Q: What is the starting design, and how does it sit? The target is Immunity protein 50 from Actinomycetes and the binder is a nanobody, each numbered sequentially.

Target: MADYWDLPGLAEVYFEDSWVLDVIAQPGRVGLDMDIVLRESHPDYRPPAPGEQYCYRRGRLIFAQVRSLSWQDQGAPPATDASGDHDYGSIDEFEVEEGNFTLTGDFGTVRLTSAAPQIVWAPTAGS

Starting binder: EVQLVESGGGLVQAGGSLRLSCAASGSILSIHKNRWYRQAPGKQRELVASITRRGRTSYVDSVKGRFTISRDNAENTLYLQMNSLKPEDTAVYYCWDVDFDGGPNEYWGQGTQVTVSS

Modelled complex:
Amino acid sequence: MADYWDLPGLAEVYFEDSWVLDVIAQPGRVGLDMDIVLRESHPDYRPPAPGEQYCYRRGRLIFAQVRSLSWQDQGAPPATDASGDHDYGSIDEFEVEEGNFTLTGDFGTVRLTSAAPQIVWAPTAGS
Amino acid sequence: EVQLVESGGGLVQAGGSLRLSCAASGSILSIHKNRWYRQAPGKQRELVASITRRGRTSYVDSVKGRFTISRDNAENTLYLQMNSLKPEDTAVYYCWDVDFDGGPNEYWGQGTQVTVSS
């Protein structure tokens, strides 16, 4: 059994304090819309904004070629912060075993068989 | 040099309780993430409980409601409170810590035996 930081492109992020904003399941694809904590070693790292603990960047964690999906406790209501924004907390556990992935958090437990996940970053501000 | 040292294992009757402790020798727990694993004879090591830096906890279904993972950062100690113990909880229990300084570095304790008699 391995952890997510052994996967390509994921060693420089920190999912346990990132925010899961939505989980989207489609045929062959599962995506998590996230506000992702960049570790200081990440090439796009910047010092946290005033009042923030971490450097965050919006992106989607995407599992493609999903061949099976099990989602326990689907439909759990999101948390609402003081500003009225919704989230499903962090990814508390992210288990990796040869194309089998288990993600646990306030969104429930998502078990899937797929290609290795990738992060697609949101476009930076600009026209 | 970092060594994780578990304590608190032993023999207990079914329905009883034990509290496992884990401390880092010569250093501190990294506080990024900590876990307890267990390995029963003839089985693969399995994740039992985890706790994140912010204190979010998760458990394998077979121990939910009976086991509680906690961390005391002032004492640099990770705990597993095990209540309502069953014979199927018999295993060697391992403490686990991860440190991201210079990359993810995982540390394992040597394990402590828990034996639950019926």
């Amino acid at each position: 059994m391995a952890d997510y930081w052994d996967l390509p492109g994921l060693a420089e992020v920190y999912f346990e304090d990132s925010w899961v904003l939505d989980v989207i399941a489609q045929p062959g694809r599962v995506g998590l819309d996230m506000d992702i904590v960049l570790r200081e070693s990440h090439p796009d790292y910047r010092p946290p904004a005033p009042g923030e603990q971490y450097c965050y960047r919006r992106g989607r964690l995407i599992f493609a070629q999903v061949r099976s999906l099990s989602w326990q406790d689907q439909g759990a209501p999101p948390a609402t912060d003081a500003s009225g924004d919704h989230d499903y907390g962090s990814i508390d556990e992210f288990e990796v075993e040869e194309g089998n992935f288990t993600l646990t958090g306030d969104f429930g437990t998502v078990r899937l068989t797929s290609a290795a996940p990738q992060i697609v970053w949101a476009p930076t501000a600009g026209s | 040099e970092v060594q994780l040292v578990e304590s608190g294992g032993g023999l207990v009757q079914a329905g009883g309780s034990l509290r496992l402790s884990c401390a880092a020798s010569g250093s501190i727990l990294s506080i990024h993430k900590n876990r307890w694993y267990r390995q029963a004879p003839g089985k693969q090591r399995e994740l039992v409980a985890s706790i994140t830096r912010r204190g979010r906890t998760s458990y394998v279904d077979s121990v939910k409601g009976r086991f509680t993972i906690s961390r005391d950062n002032a004492e640099n100690t990770l705990y597993l409170q095990m209540n309502s113990l069953k014979p199927e909880d018999t295993a060697v229990y391992y403490c686990w810590d991860v440190d991201f300084d210079g990359g993810p570095n995982e540390y394992w304790g040597q394990g402590t035996q828990v034996t639950v008699s019926s």

A: All structures and outcomes here are computed, not measured. The binder's CDR1 and CDR2 face an acidic patch on the target, including Glu16, Asp17, Asp92 and Glu93. Its CDR3 gathers around the target's helical Trp5 and reaches target Arg39. Each step mutates the template, the best binder so far.

Q: Would Arg54→Gly + Asn105→Ile change binding?

A: Yes, it is predicted to weaken, so the template stays. Arg54 in CDR2 forms a salt bridge with target Asp17, while Asn105 in CDR3 has no stable contact. The variant cannot be placed reliably, leaving the cause uncertain.

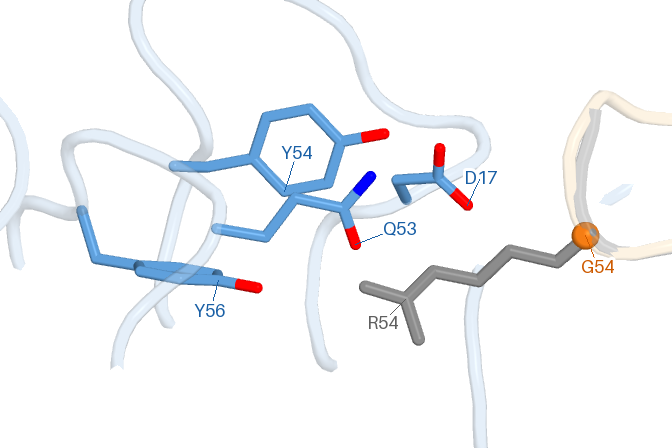
Arg54→Gly near target Asp17, overlaid on the earlier pose, with the old side chain gray, the new orange and target residues blue. Throughout, dashed lines are the polar contacts of just the one model drawn; a bond that most other predictions lack is treated as absent in the text.

Q: What would you expect from Arg53→Asn + Arg54→Gln?

A: Probably stronger binding, and this becomes the template. Asn53 keeps the hydrogen bond to target Tyr54, and Gln54 rests against target Asp17 without the salt bridge. Neutral polar side chains may suit this spot, though the contacts don't explain the gain.

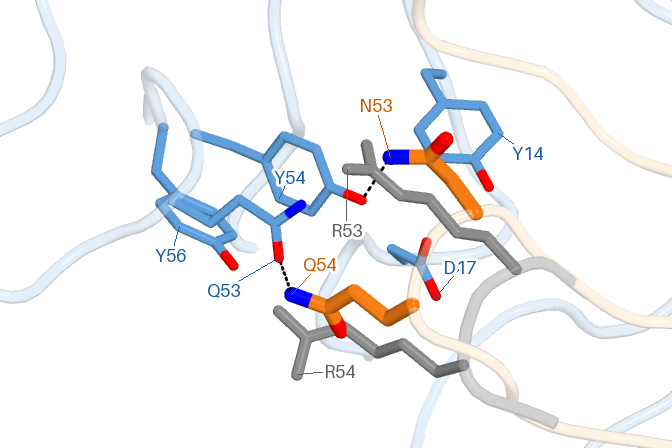
Arg53→Asn + Arg54→Gln near target Asp17, Gln53 and Tyr54.

Q: Is binding preserved with Gly102→Ser + Glu106→Val?

A: It is predicted to improve, and both CDR3 mutations carry forward. Glu106 hydrogen-bonds to target Trp5 but sits near the like-charged target Asp3. Val106 just grazes Trp5, so relief of repulsion is a plausible reason. Binder position 102 skims target Arg39 either way.

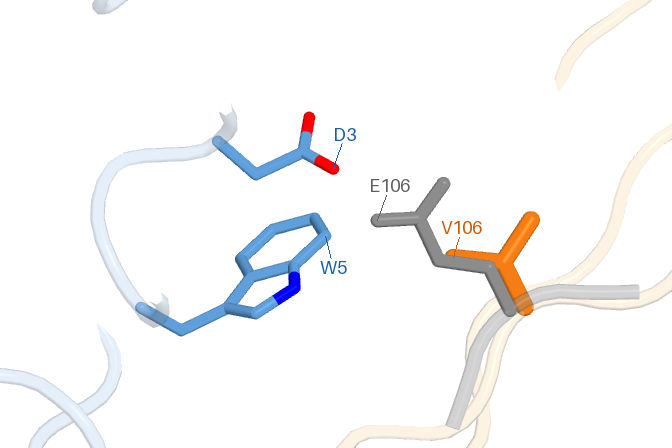
Glu106→Val beside target Asp3 and Trp5.

Q: Would Thr52→Arg + Phe100→Asp bind differently?

A: Yes, far more weakly in the prediction, with no reliable pose. In the template, Thr52 lies against target Glu16, and Phe100 against target Trp5, Tyr14 and Arg39. A small charged group probably suits that aromatic site poorly, and arginine may crowd threonine's place.

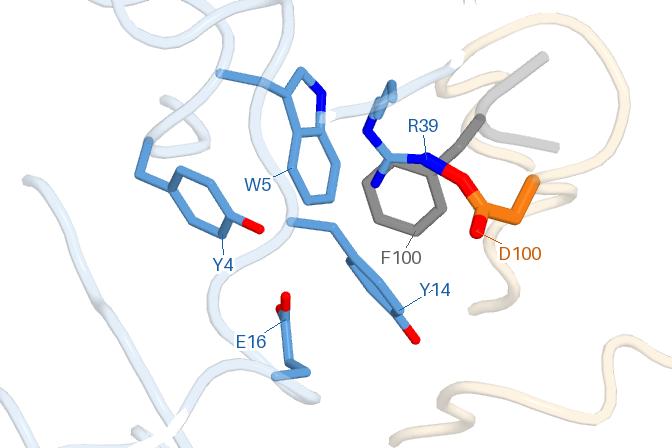
Phe100→Asp among target Trp5, Tyr14 and Arg39.

Q: What should Lys33→Asn + Phe100→Pro do?

A: Expect much weaker binding. Asparagine cannot replace the salt bridge from CDR1's Lys33 to target Glu16, and proline removes the aromatic ring while constraining the loop. With no trustworthy pose, either could be responsible.

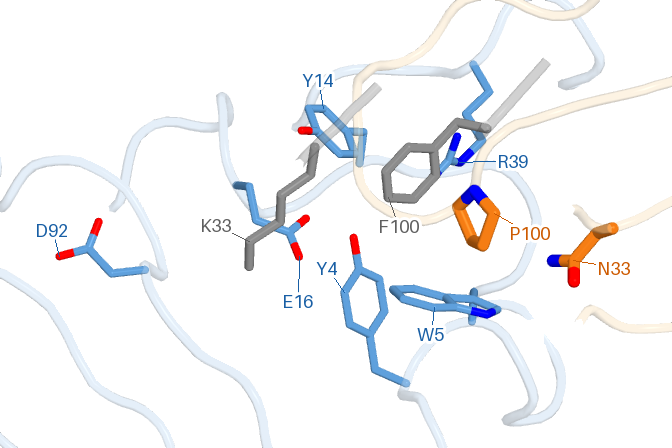
Lys33→Asn + Phe100→Pro near target Trp5, Tyr14 and Glu16.

Q: Does binding survive Ile31→Met + Arg56→Pro?

A: It is predicted to fall sharply. Arg56 in CDR2 forms salt bridges with target Asp17 and Asp92, and hydrogen bonds to target Ser90 and the Glu16 backbone. Pro56 merely leans on Asp92, which may explain the drop. Neither residue at binder position 31 holds a steady contact.

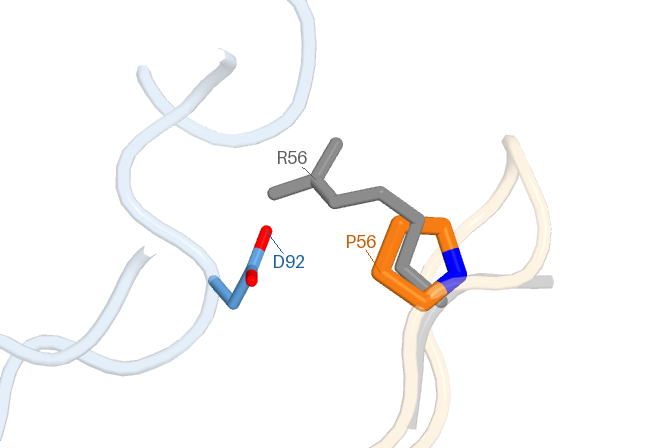
Arg56→Pro beside target Asp92, with the old binder overlaid on the new pose.

Q: Would Val98→Gln + Phe100→Leu make a difference?

A: Yes, modelled binding is far weaker and the pose is uncertain. Both original residues press against target Trp5. Glutamine adds polarity and leucine lacks a flat ring, so the pair probably covers that tryptophan less well.

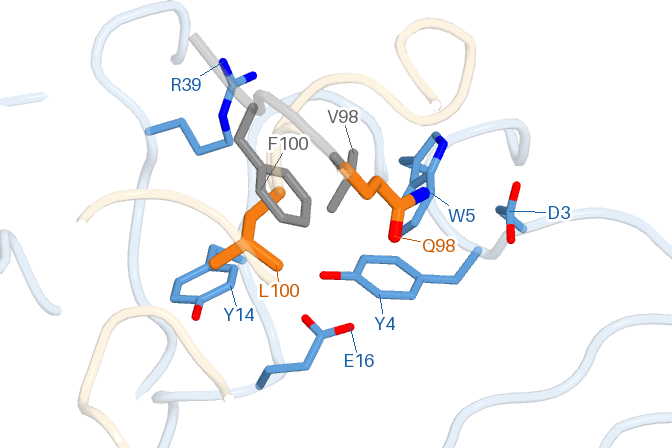
Val98→Gln + Phe100→Leu around target Trp5 and Tyr14.

Q: What do you expect of Ile31→Trp + Gly103→Asn?

A: Likely much weaker binding. Trp31 finds no stable partner, and Asn103 loses glycine's light touch on target Arg39. Binder Arg56 trades its bond to the target's Glu16 backbone for a salt bridge with target Asp106, and binder Ser102 gains a backbone bond to Arg39. These shifts don't explain so large a loss.

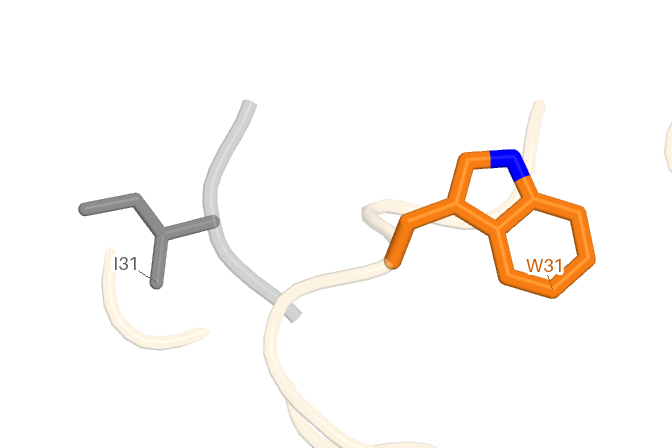
Ile31→Trp, with the old binder overlaid on the new pose and no target residue close enough to draw.

Q: Is binding retained with Asp101→His + Pro104→Glu?

A: No, the predicted loss is large, and no dependable pose emerges. Asp101 has no lasting contact, but Pro104 sits against target Trp5. Replacing its rigid, nonpolar ring with a flexible acid may disturb both packing and loop shape.

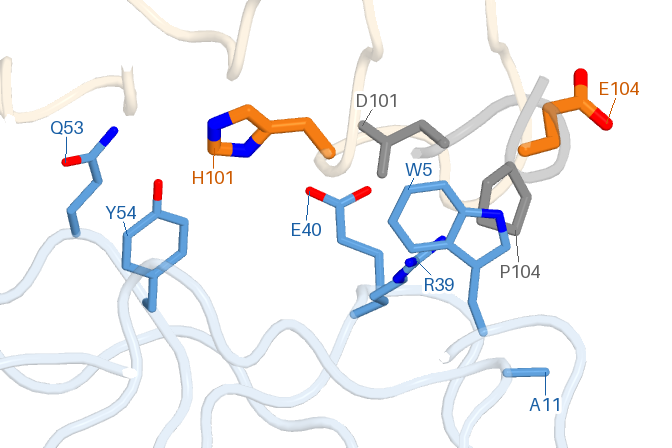
Asp101→His + Pro104→Glu near target Trp5 and Arg39.

Q: Would Lys33→Asn + Trp96→Asp alter binding?

A: Yes, it is computed to be far weaker, without a credible pose. The mutations remove the charge paired with target Glu16 and a ring lying against target Trp5. Both losses probably matter, but they cannot be separated.

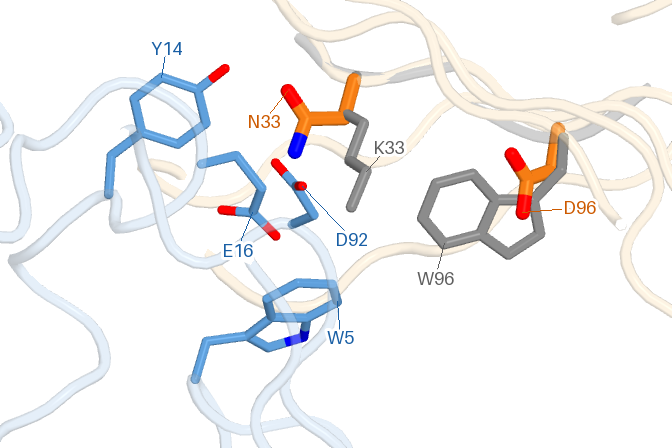
Lys33→Asn + Trp96→Asp near target Trp5 and Glu16, overlaid on the earlier pose.

Q: What would Gln54→Arg + Phe100→Trp bring?

A: Expect far weaker binding. Trp100 keeps phenylalanine's contacts and also reaches target Tyr4 and Val13, while Arg54 pairs with target Asp17 and hydrogen-bonds to target Ser90. However, binder Arg56 loses its bonds to Ser90 and the target's Glu16 backbone, gaining target Asp106. The added contacts may come at the cost of overall fit.

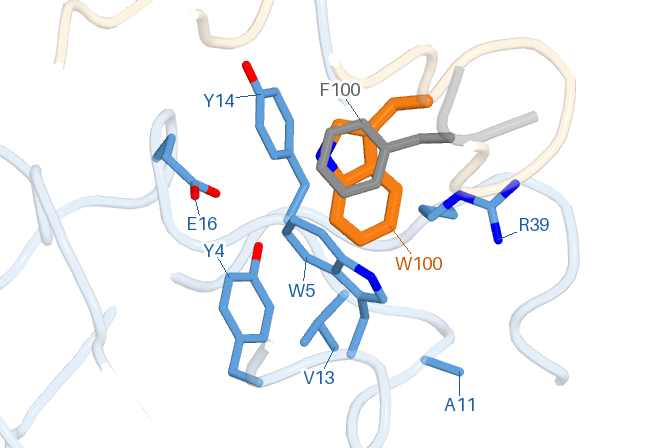
Phe100→Trp among target Tyr4, Trp5, Val13 and Tyr14.

Q: Does binding hold with Asn53→Tyr + Gln54→Tyr?

A: No, it is predicted to drop steeply. The original residues touch the target only lightly. Both new rings lie against target Gln53, and the one at binder position 54 also meets target Asp17 and Tyr54. Binder Arg56 again exchanges the target's Glu16 backbone for Asp106. Bulk may be unwelcome along this polar edge.

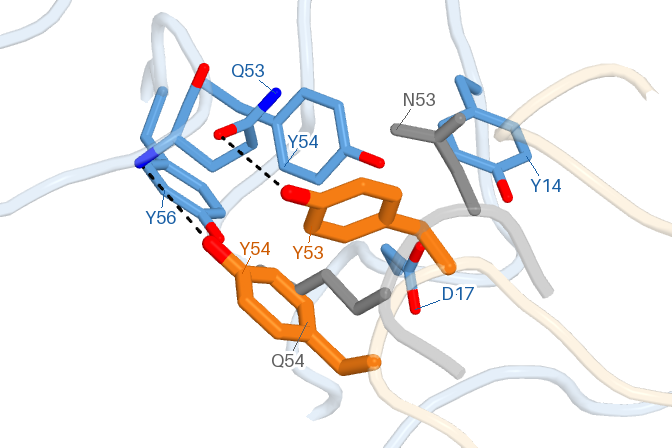
Asn53→Tyr + Gln54→Tyr near target Asp17, Gln53 and Tyr54.

Q: Would Asp101→Glu + Ser102→Phe shift binding?

A: Yes, it is predicted to strengthen, giving a new template. Glu101 brushes target Arg39, where aspartate had no steady contact, and Phe102 touches it as lightly as serine did. A longer acid and an aromatic ring can both suit arginine, but such faint contacts leave the reason open.

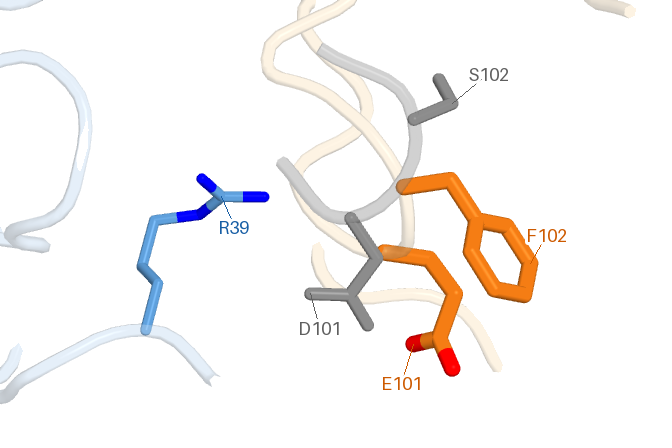
Asp101→Glu + Ser102→Phe beside target Arg39.

Q: What would you expect from Gln54→Arg + Arg56→Lys?

A: Likely weaker binding. Lys56 keeps the salt bridges to target Asp92 and Asp106, and Arg54 hydrogen-bonds to target Ser90. Binder His32 replaces Ile31 against target Tyr14, and binder Asn53 gains a bond to target Asp17. No clear cause stands out.

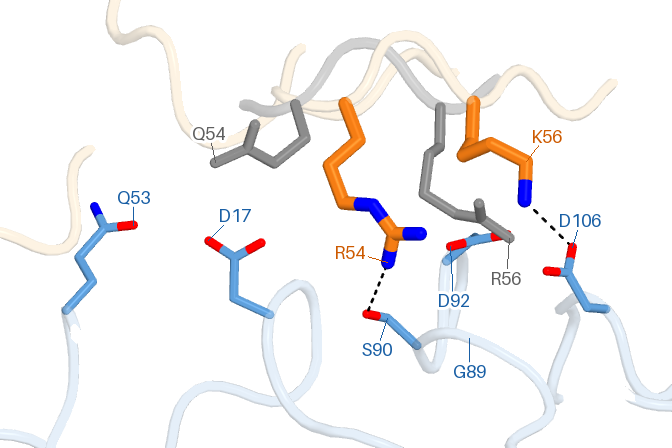
Gln54→Arg + Arg56→Lys near target Ser90, Asp92 and Asp106.

Q: Is binding preserved with Gln54→Arg + Phe102→Ser?

A: No, modelled binding is reduced. Arg54 regains its salt bridge with target Asp17, Ser102 still grazes target Arg39, and framework Trp108 leaves target Met1. Every return to Arg54 has fared worse, though always with a second mutation, so that bridge appears to offer little.

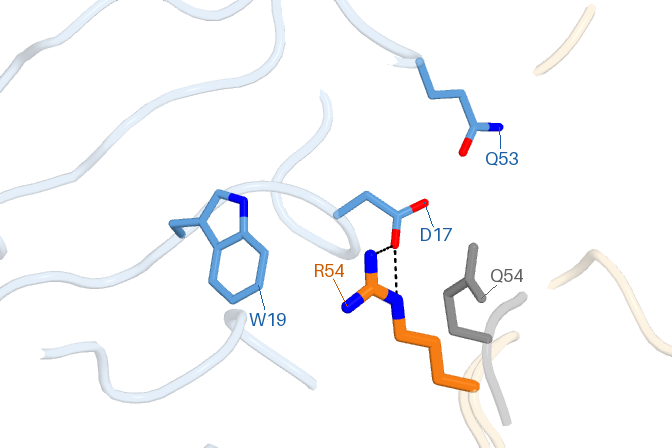
Gln54→Arg near target Asp17, Trp19 and Gln53.

Q: Would Ile31→Phe + Pro104→Asp bind any differently?

A: Yes, much more weakly by prediction. In this template Ile31 nestles against target Tyr14 and Tyr54, contacts that Phe31 loses. Asp104 stays against target Trp5 and pairs with target Arg39, but binder Gly103 loses its backbone bond to that arginine. New contacts from binder Gln54 to target Asp17 apparently don't compensate.

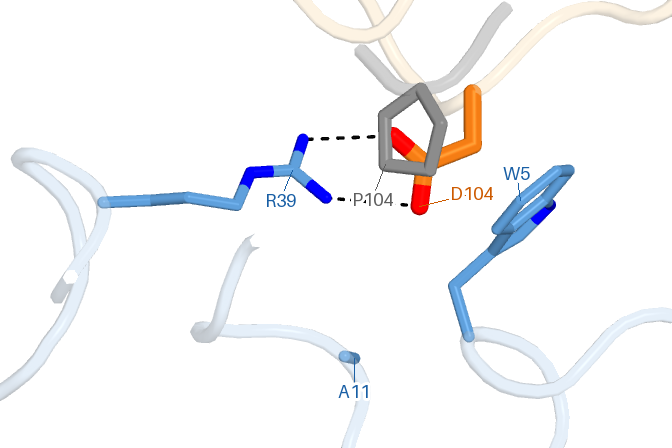
Pro104→Asp beside target Trp5 and Arg39.

Q: What should Ile31→Thr + Phe100→Ile do?

A: Expect much weaker binding. Thr31 loses target Tyr14 and Tyr54. Ile100 keeps target Tyr14 and the backbone bond to target Arg39 but no longer reaches target Trp5. The lost packing probably outweighs a new bond from binder Asn53 to target Asp17.

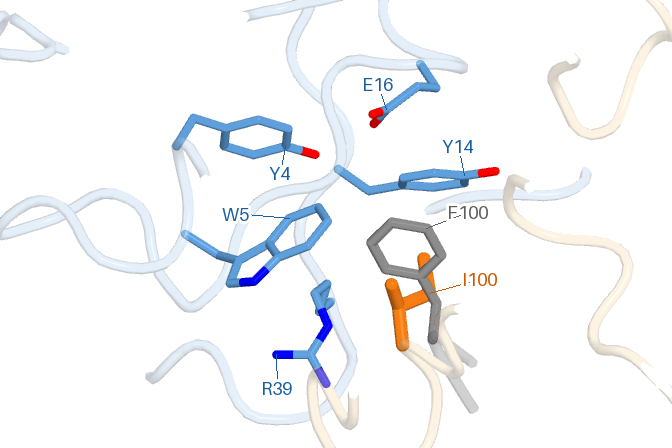
Phe100→Ile among target Trp5, Tyr14 and Arg39.

Q: Which design comes out best overall?

A: The template carrying Arg53→Asn + Arg54→Gln + Asp101→Glu + Gly102→Phe + Glu106→Val. It is predicted to bind far better than the start, with a confidently modelled interface.

Final binder: EVQLVESGGGLVQAGGSLRLSCAASGSILSIHKNRWYRQAPGKQRELVASITNQGRTSYVDSVKGRFTISRDNAENTLYLQMNSLKPEDTAVYYCWDVDFEFGPNVYWGQGTQVTVSS

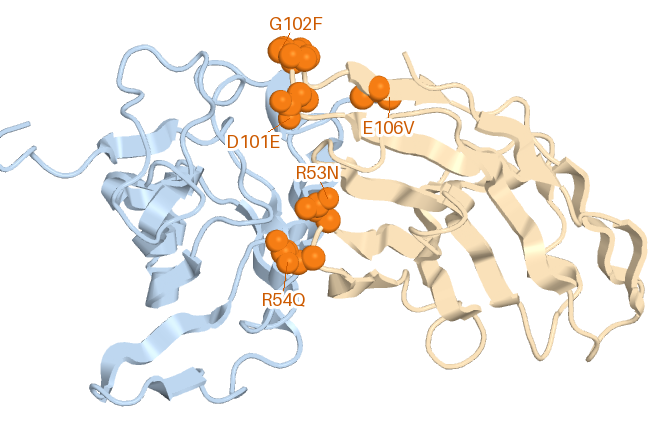
The final complex, with the target pale blue, the binder pale orange and side chains that differ from the start as orange spheres.

Q: What does this target want from a binder?

A: The predictions favor nonpolar cover for target Trp5, supplied by binder Trp96, Val98, Phe100, Pro104 and Val106, with Ile31 against target Tyr14 and Tyr54. They favor positive charges at binder Lys33, Arg35 and Arg56, facing target Glu16, Glu93, Asp3, Asp92 and Asp106. Modest neutral polar residues suit binder positions 53 and 54. Near target Arg39, they favor Glu101 with Phe102, alongside backbone bonds from Phe100 and Gly103.

They disfavor acids around target Trp5, paired bulky rings at binder positions 53 and 54, proline at 56, and every tested replacement of Ile31 or Phe100. Because all mutations come in pairs, these single-position preferences remain inferences.